Side-chain substitutions in an antibody Fv modelled against a DUF1902 protein

The starting design was an antibody Fv whose heavy chain lay across the strands and loops of a DUF1902 domain-containing protein from an unclassified Afifella, while its light chain reached toward a neighbouring helix. All structures and binding changes described here were computed, not measured in the laboratory.

Target sequence: MTESSTHSIEITADWDPEARVWVAVSEDVPGLVVEARSVDTLVAEIEALIPQLLRANGHHSDAPAGIEYHLTAHVRSTLSAAA

Starting design: VH: EVQLVQSGAEVKKPGASVKVSCKASGYTSRRYKDYWVRQAPGQGLEWIGEINPKNGKTNFNEKFKSRATLTVDTSTSTAYLELSSLRSEDTAVYYCARGRLLRYWGQGTLVTVSS VL: DIQMTQSPSSLSASVGDRVTITCKASQNVNIALAWFQQKPGKAPKGLIYSANKLQSGVPSRFSGSGSGTDFTLTISSLQPEDFATYYCQQFFSSPWTFGQGTKVEIK

In silico complex, binder last:
Amino acid sequence: MTESSTHSIEITADWDPEARVWVAVSEDVPGLVVEARSVDTLVAEIEALIPQLLRANGHHSDAPAGIEYHLTAHVRSTLSAAA
Amino acid sequence: EVQLVQSGAEVKKPGASVKVSCKASGYTSRRYKDYWVRQAPGQGLEWIGEINPKNGKTNFNEKFKSRATLTVDTSTSTAYLELSSLRSEDTAVYYCARGRLLRYWGQGTLVTVSS
Amino acid sequence: DIQMTQSPSSLSASVGDRVTITCKASQNVNIALAWFQQKPGKAPKGLIYSANKLQSGVPSRFSGSGSGTDFTLTISSLQPEDFATYYCQQFFSSPWTFGQGTKVEIK
Repeated sequence: MTESSTHSIEITADWDPEARVWVAVSEDVPGLVVEARSVDTLVAEIEALIPQLLRANGHHSDAPAGIEYHLTAHVRSTLSAAA
Repeated sequence: EVQLVQSGAEVKKPGASVKVSCKASGYTSRRYKDYWVRQAPGQGLEWIGEINPKNGKTNFNEKFKSRATLTVDTSTSTAYLELSSLRSEDTAVYYCARGRLLRYWGQGTLVTVSS
Repeated sequence: DIQMTQSPSSLSASVGDRVTITCKASQNVNIALAWFQQKPGKAPKGLIYSANKLQSGVPSRFSGSGSGTDFTLTISSLQPEDFATYYCQQFFSSPWTFGQGTKVEIK
């Protein structure tokens, strides 16, 4: 594999309980931010955006040929004790 | 309810330093970065920089890089901006914000630099 | 740095009016553009992200359009609570930069 063909993208999504949405961001794709109420919508939006944003950033993107991304979803919550 | 509560207004002389605190209460992701933005009186918004609370990694607007320090104390959910070598043009309201979409904002801290 | 230029700098409008504010970037920012509303003495509030996506909790009378260098914020029917200053902001390239603002005033 050449160095360009191993472009791996880390994306993290956090559930925001006050806003009631998933918020996905990436340090690897400048300008990538997605807000969605479901993971299905989140994934669809991410897959549409990565090729577009990478092309504008000057990356060697053959989008059909091997952009790998890894999406990790996080929820942190605290259960309230019953009074 | 998420709140970002900033320290009170400061009056400083040219050449001094200021340290503004921003304490988060309520539930937000510990993965959200802390962002700092300022607004001079009657002017627009200016991005200062950001800090990742888990590893302390920063990214600055070059304009501030030599004079600004961003830190976090994760045990108290508090972020800090320190700006040194103050000039009169540093007079502004300083805001902290949290989250990539800048969803949560502090109330602002007025820093006045005058002789 | 990518310079963001808003037009107009201010405008006067009546309740019910359609308001359009433009933002031009000095370089291509793709769709990485946000719009904020700010009222006097308050922190900014996010309205639109990624050029045309409505942020959660924002009324549907707000909409955004554009890509590349030319962007528009539209308020379809101005309400009393919409009198404020509006800022565009690019988040494509560091440093993130804001437009100079557009003040929407009561006619």

Binder residues are prefixed H: or L: for the heavy or light chain, and target residues have no prefix. Numbering is sequential along each chain and follows no antibody scheme.

The heavy chain met an acidic surface, with salt bridges from H:R31 to D14, H:K33 to E27, and H:R103 to D16 and E35. H:R100 and H:L101 rested on strand and loop residues around V33, while the light chain's first and third binding loops approached G31 and the helix from Q52 to N57. Each variant was built on, and compared with, the best design so far, termed the parent.

After L:N30S and L:Q55L, the binder was predicted to bind more tightly. L:N30 had hydrogen-bonded to the Q52 backbone and lain against L53 and A56, whereas serine only grazed them. Position L:55 remained marginal to E35. Elsewhere, L:S50 gained a hydrogen bond to the V33 backbone, H:R31 gained one to T12, and L:F92 reached L53, so a smaller side chain may have let the Fv settle differently. Both substitutions were carried forward.

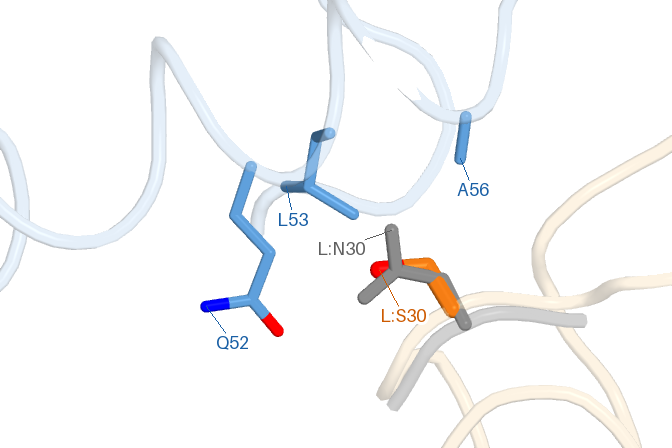
L:N30S beside Q52, L53 and A56, with the old side chain in gray, the new one in orange and target residues in blue. Each close-up shows one of several predicted models, with close polar atoms joined by dashes; the text follows the consensus of the predictions, so the two can differ.

The next variant carried H:Y27D and L:L54K, and its predicted affinity decreased. H:Y27 had rested against P17 and R76 and bonded to the R76 backbone; aspartate made no lasting contact, and nearby H:S29 lost D14. L:K54, like the leucine, only brushed E35. An added negative charge may have been unwelcome near this acidic surface.

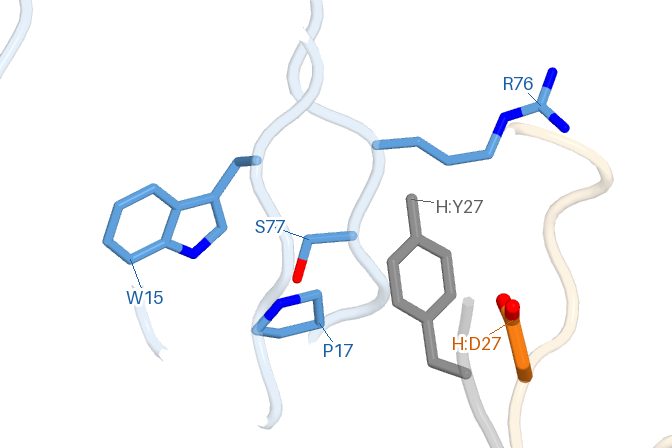
H:Y27D with target residues W15, P17, R76 and S77.

For the L:S30T and L:S50V variant, expected affinity stayed level. Threonine settled against L53, and valine exchanged the serine's hydrogen bond to V33 for nonpolar contact with L49. L:I31 and L:F92 each lost a helix contact, so gains and losses plausibly cancelled. The parent was retained.

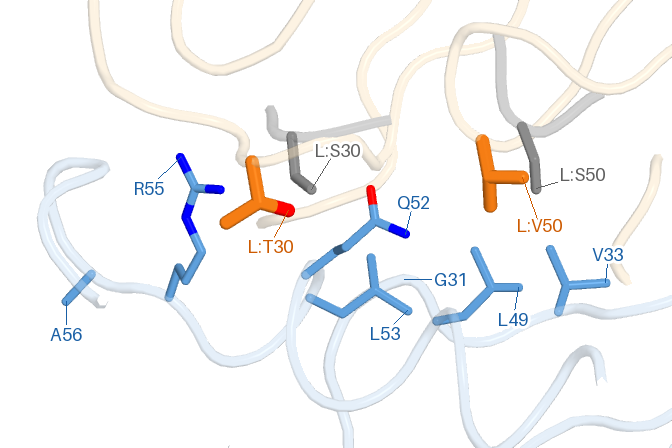
L:S30T and L:S50V with G31, V33 and helix residues including L49 and L53.

With H:Y104K and L:A32G, the modelled binder bound more loosely. H:Y104 had hydrogen-bonded to D16 and lain against D16 and E18, whereas lysine offered only a salt bridge to E18. Glycine lost the alanine's contact with G31. An exposed ion pair, competing with water, may have been poor compensation for these close fits.

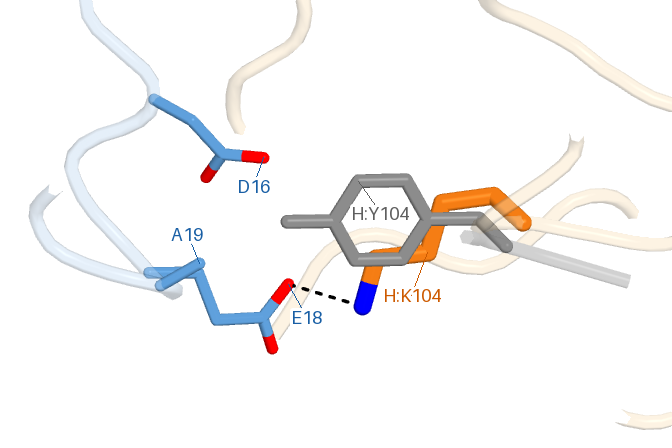
H:Y104K with D16, E18 and A19.

Combining H:L101R with L:S30Q decreased predicted affinity sharply. Arginine kept the leucine's contacts with V33 and E35 and added a salt bridge to E35, while glutamine pressed against L53 and A56. However, L:S56 lost its backbone hydrogen bond to E35 and L:I31 lost L53. Either a charge beside the nonpolar V33 or extra bulk at the helix could have disturbed the fit.

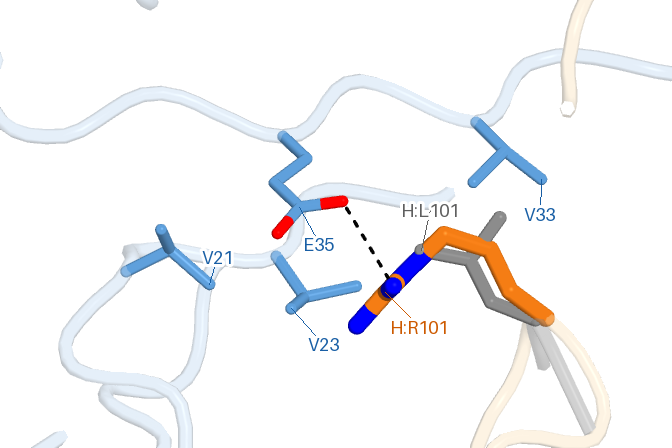
H:L101R with V21, V23, V33 and E35.

For H:S29D with L:A32L, expected affinity fell steeply. H:S29 had hydrogen-bonded to D14; aspartate placed a like charge beside that residue, although it also paired with R76. Leucine at L:32 touched L53 instead of G31. Repulsion and crowding were both plausible causes, and the variant did not separate them.

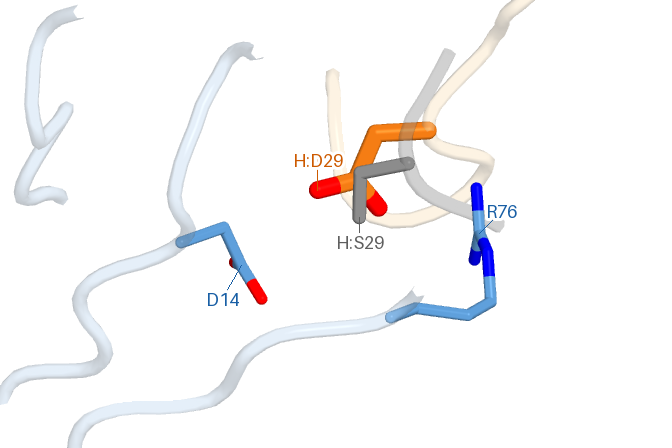
H:S29D with D14 and R76.

After H:Y32W and L:I31V, tighter binding was predicted. Tryptophan still lay against D16 but lacked the tyrosine's hydrogen bond to it. L:I31 had contacted L49, Q52 and L53, whereas valine only skimmed the first two. H:L101 now reached V23, and H:R103 recovered a salt bridge to D16 that the parent lacked. A broader ring or less bulk at the helix may have seated the third heavy-chain loop better. This variant became the parent.

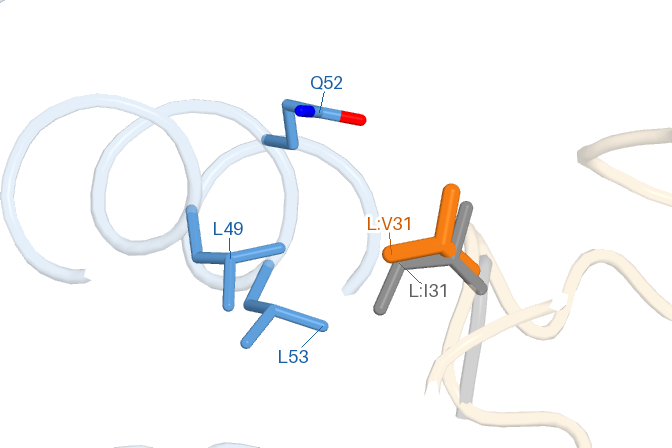
L:I31V with L49, Q52 and L53.

The variant carrying H:R30E and L:L33V matched the parent in predicted affinity. Neither original residue held a persistent contact in the parent; glutamate merely brushed R76, and valine stayed clear of the target. Even a charge reversal was thus tolerated at this edge. Neither substitution was kept.

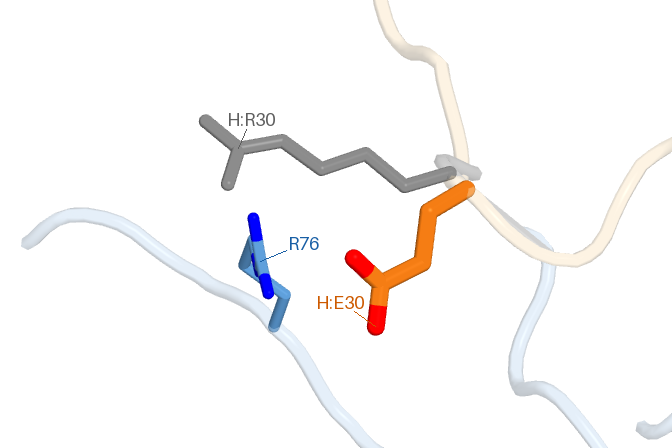
H:R30E with R76.

For L:F91T with L:F92M, expected affinity rose. L:F91 had covered G31 and V33, while threonine scarcely reached G31. Methionine lay against P30 and L53, where the phenylalanine had met L53, A56 and N57. H:R100 also gained a hydrogen bond to the G31 backbone. Removing the two rings may have opened access to the target loop, with flexible methionine preserving nonpolar contact. Both were carried forward.

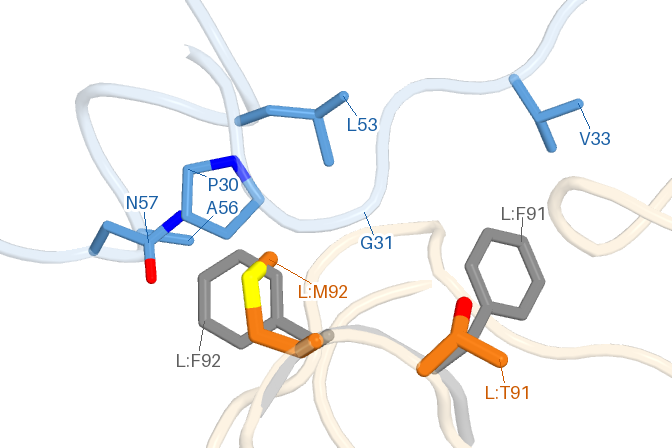
L:F91T and L:F92M with P30, G31, V33, L53, A56 and N57.

After H:S29K and H:Y104H, binding was predicted to loosen. Lysine lost the serine's hydrogen bond to D14 and formed no salt bridge in its place. Histidine barely reached D16 and E18, suggesting that the shorter side chain could not reproduce the tyrosine's hydrogen bond and packing.

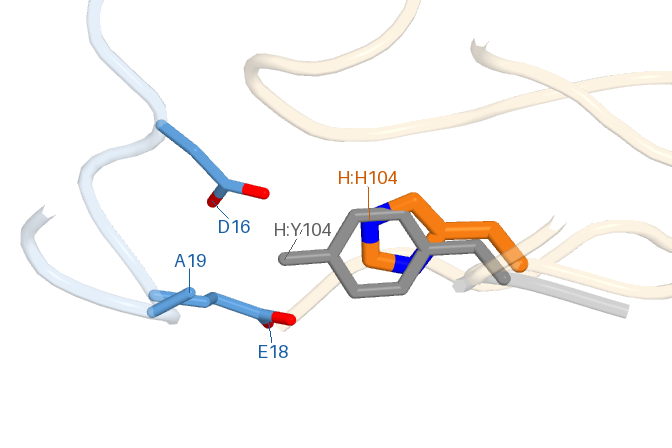
H:Y104H with D16, E18 and A19.

A variant with H:S29A and L:L54G had about the same computed affinity as the parent, which remained in place. Alanine gave up D14, glycine stayed marginal to E35, and H:Y27 gained a hydrogen bond to the W15 backbone. The serine's bond therefore appeared dispensable, and its loss alone was unlikely to explain the earlier declines.

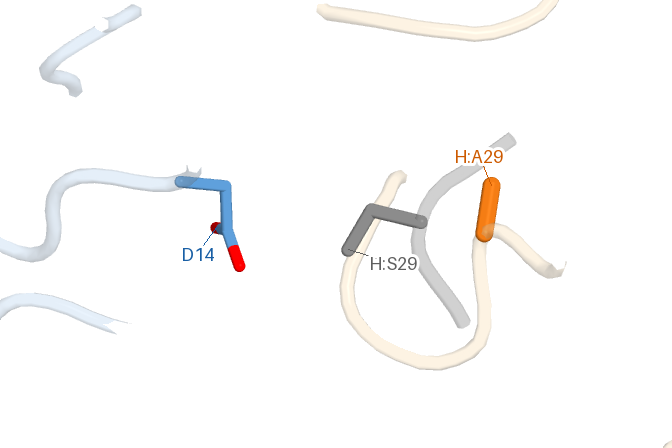
H:S29A with D14.

For H:R100S with L:S30Q, predicted affinity fell markedly. Serine kept V25 but lost the arginine's contact with V33 and its hydrogen bond to G31, and the H:R31 salt bridge to D14 also disappeared. Glutamine lay against Q52 and L53 and bonded to the R55 backbone. As with the previous L:S30Q variant, added helix contacts failed to rescue a pair that altered the third heavy-chain loop.

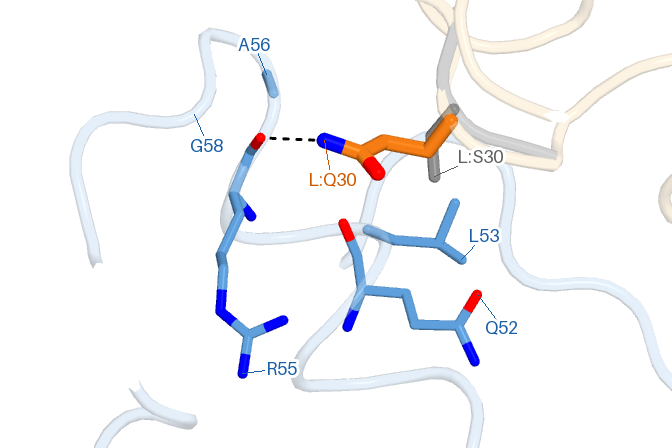
L:S30Q with Q52, L53, R55, A56 and G58.

After H:K33P and H:L101G, the binder was expected to bind far more loosely. Proline removed the salt bridge to E27, glycine gave up V23, V33 and E35, and H:W32 lost D16. Beyond removing a charge pair and a nonpolar contact patch, both substitutions could have changed the loop backbones, since proline restricts them and glycine frees them.

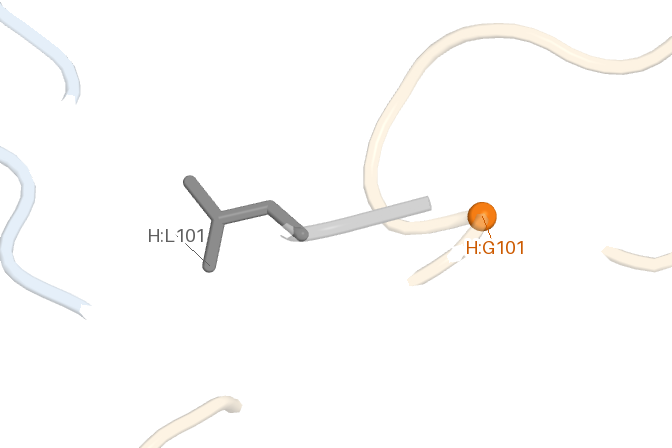
H:L101G, with the old binder laid onto the new pose and no target residue close enough to be drawn.

The variant combining H:R30F and H:R100F showed decreased affinity in the prediction. H:F30 only grazed R76, against which the arginine had lain in this parent despite their like charges. H:F100 rested on V23 and V25 but lost V33 and the bond to G31. Because H:30 had tolerated glutamate, H:100 was the likelier source: a ring could cover valines but could not donate the hydrogen bond.

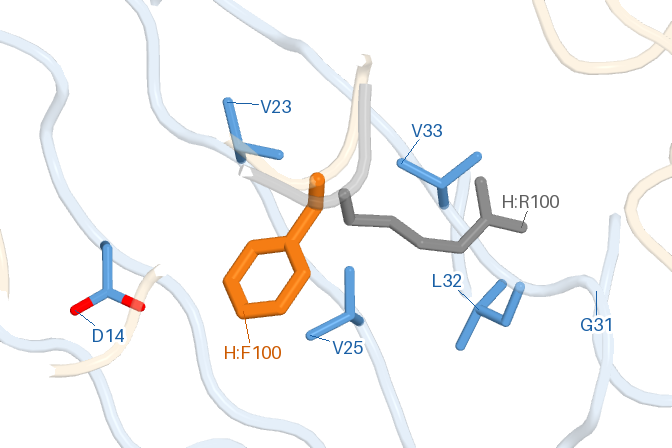
H:R100F with D14, V23, V25, G31, L32 and V33.

For L:N28T with L:L55Q, modelled affinity stayed level, and the parent was unchanged. Threonine lost the asparagine's faint contact with A56, and glutamine was as marginal to E35 as leucine had been. Since this restored the original L:55 residue without evident cost, the first variant's gain probably owed more to L:N30S.

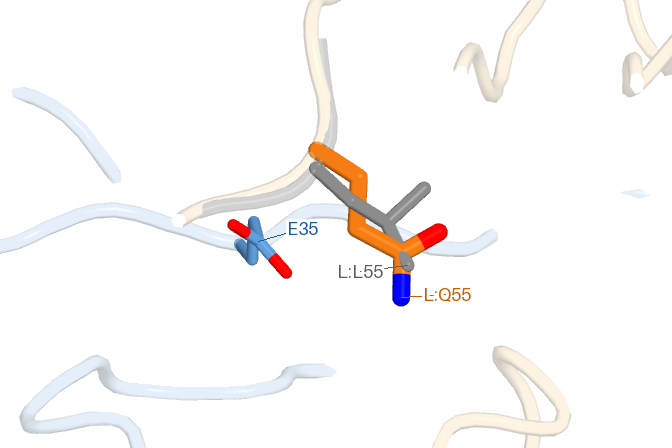
L:L55Q with E35.

After H:Y27F and L:N28L, the binder was predicted to bind as before, and neither was adopted. Phenylalanine lost the tyrosine's contacts with P17 and R76, leucine lost the slight touch on A56, and H:T28 picked up a hydrogen bond to the R76 backbone. The H:Y27 contacts thus seemed replaceable, and did not by themselves explain the decline with H:Y27D and L:L54K.

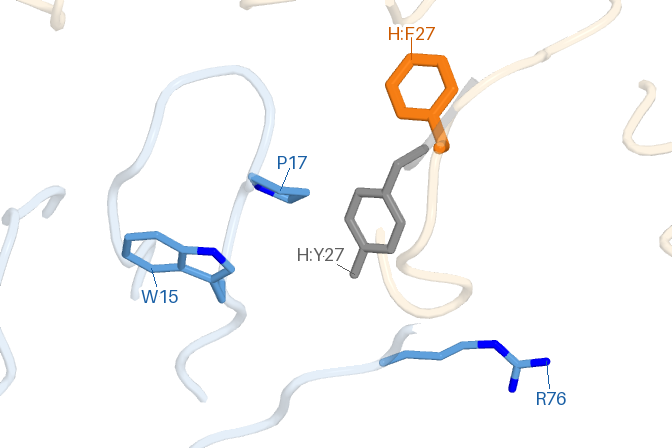
H:Y27F with W15, P17 and R76.

The variant with L:A32Y and L:M92S had greatly decreased predicted affinity. Tyrosine kept G31, reached L53 and bonded to the P30 backbone, but serine abandoned the methionine's contacts with P30 and L53. The L:S50 bond to V33 and the L:K53 salt bridge to E45 also disappeared, as though the large ring had displaced the light chain, although the loss of methionine could equally have contributed.

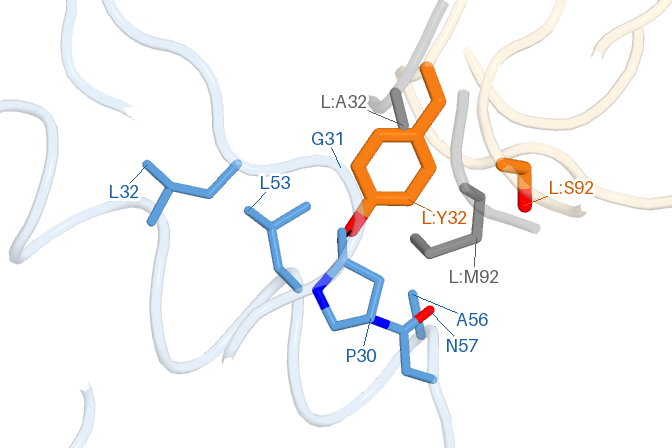
L:A32Y and L:M92S with P30, G31, L32, L53, A56 and N57.

For H:R103K with L:S30Y, expected affinity fell. Lysine preserved the salt bridges to D16 and E35 but lost the arginine's contact with A19. Tyrosine lay against R55 and A56 and bonded to the A56 backbone. The contacts alone did not explain the decline, though it was consistent with the other variants bearing a large residue at L:30.

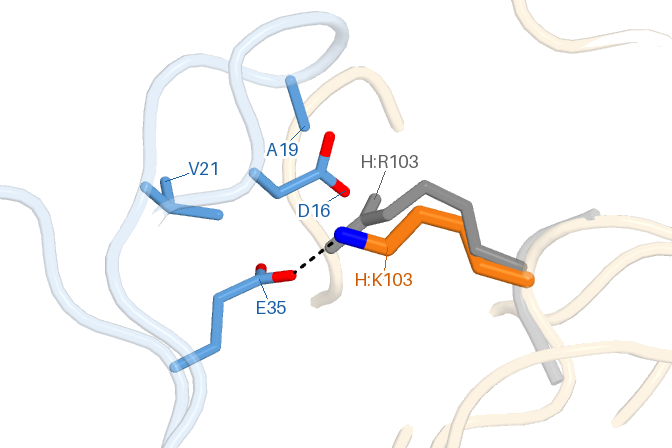
H:R103K with D16, A19, V21 and E35.

The best design overall carried H:Y32W, L:N30S, L:I31V, L:Q55L, L:F91T and L:F92M. It was predicted to bind far better than the starting design, with a confidently modelled interface.

Final design: VH: EVQLVQSGAEVKKPGASVKVSCKASGYTSRRWKDYWVRQAPGQGLEWIGEINPKNGKTNFNEKFKSRATLTVDTSTSTAYLELSSLRSEDTAVYYCARGRLLRYWGQGTLVTVSS VL: DIQMTQSPSSLSASVGDRVTITCKASQNVSVALAWFQQKPGKAPKGLIYSANKLLSGVPSRFSGSGSGTDFTLTISSLQPEDFATYYCQQTMSSPWTFGQGTKVEIK

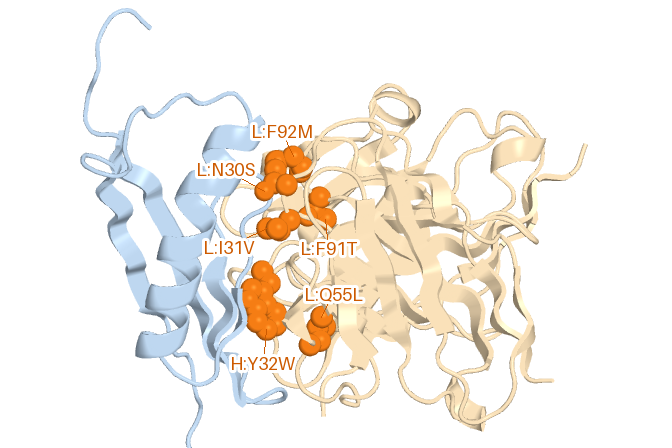
The final complex, with the target in pale blue, the binder in pale orange and side chains that differ from the start as orange spheres.

Because substitutions came in pairs, preferences at individual positions remained inferences. On the acidic surface, the predictions favored keeping H:R31, H:K33 and H:R103 opposite D14, E27, D16 and E35, with tryptophan at H:32 and hydrogen-bonding tyrosine at H:104 against D16. At the centre, they favored nonpolar leucine at H:101 over V23 and V33, and arginine at H:100, long enough to cover V25 and V33 and bond to the G31 backbone.

Toward the helix and the P30 loop, the predictions favored compact side chains: serine or threonine at L:30, valine at L:31, alanine at L:32 and threonine at L:91, with methionine at L:92 against P30 and L53. L:Y49, L:S50, L:K53 and L:S56 supplied further contacts with V33, E35 and E45, whereas H:30, L:28 and L:55 appeared permissive. The changes to avoid were bulk at L:30 or L:32, charge at H:29, and shortening of H:100, H:101 or L:92. An extra salt bridge or hydrogen bond was no assurance of higher predicted affinity when the surrounding fit suffered.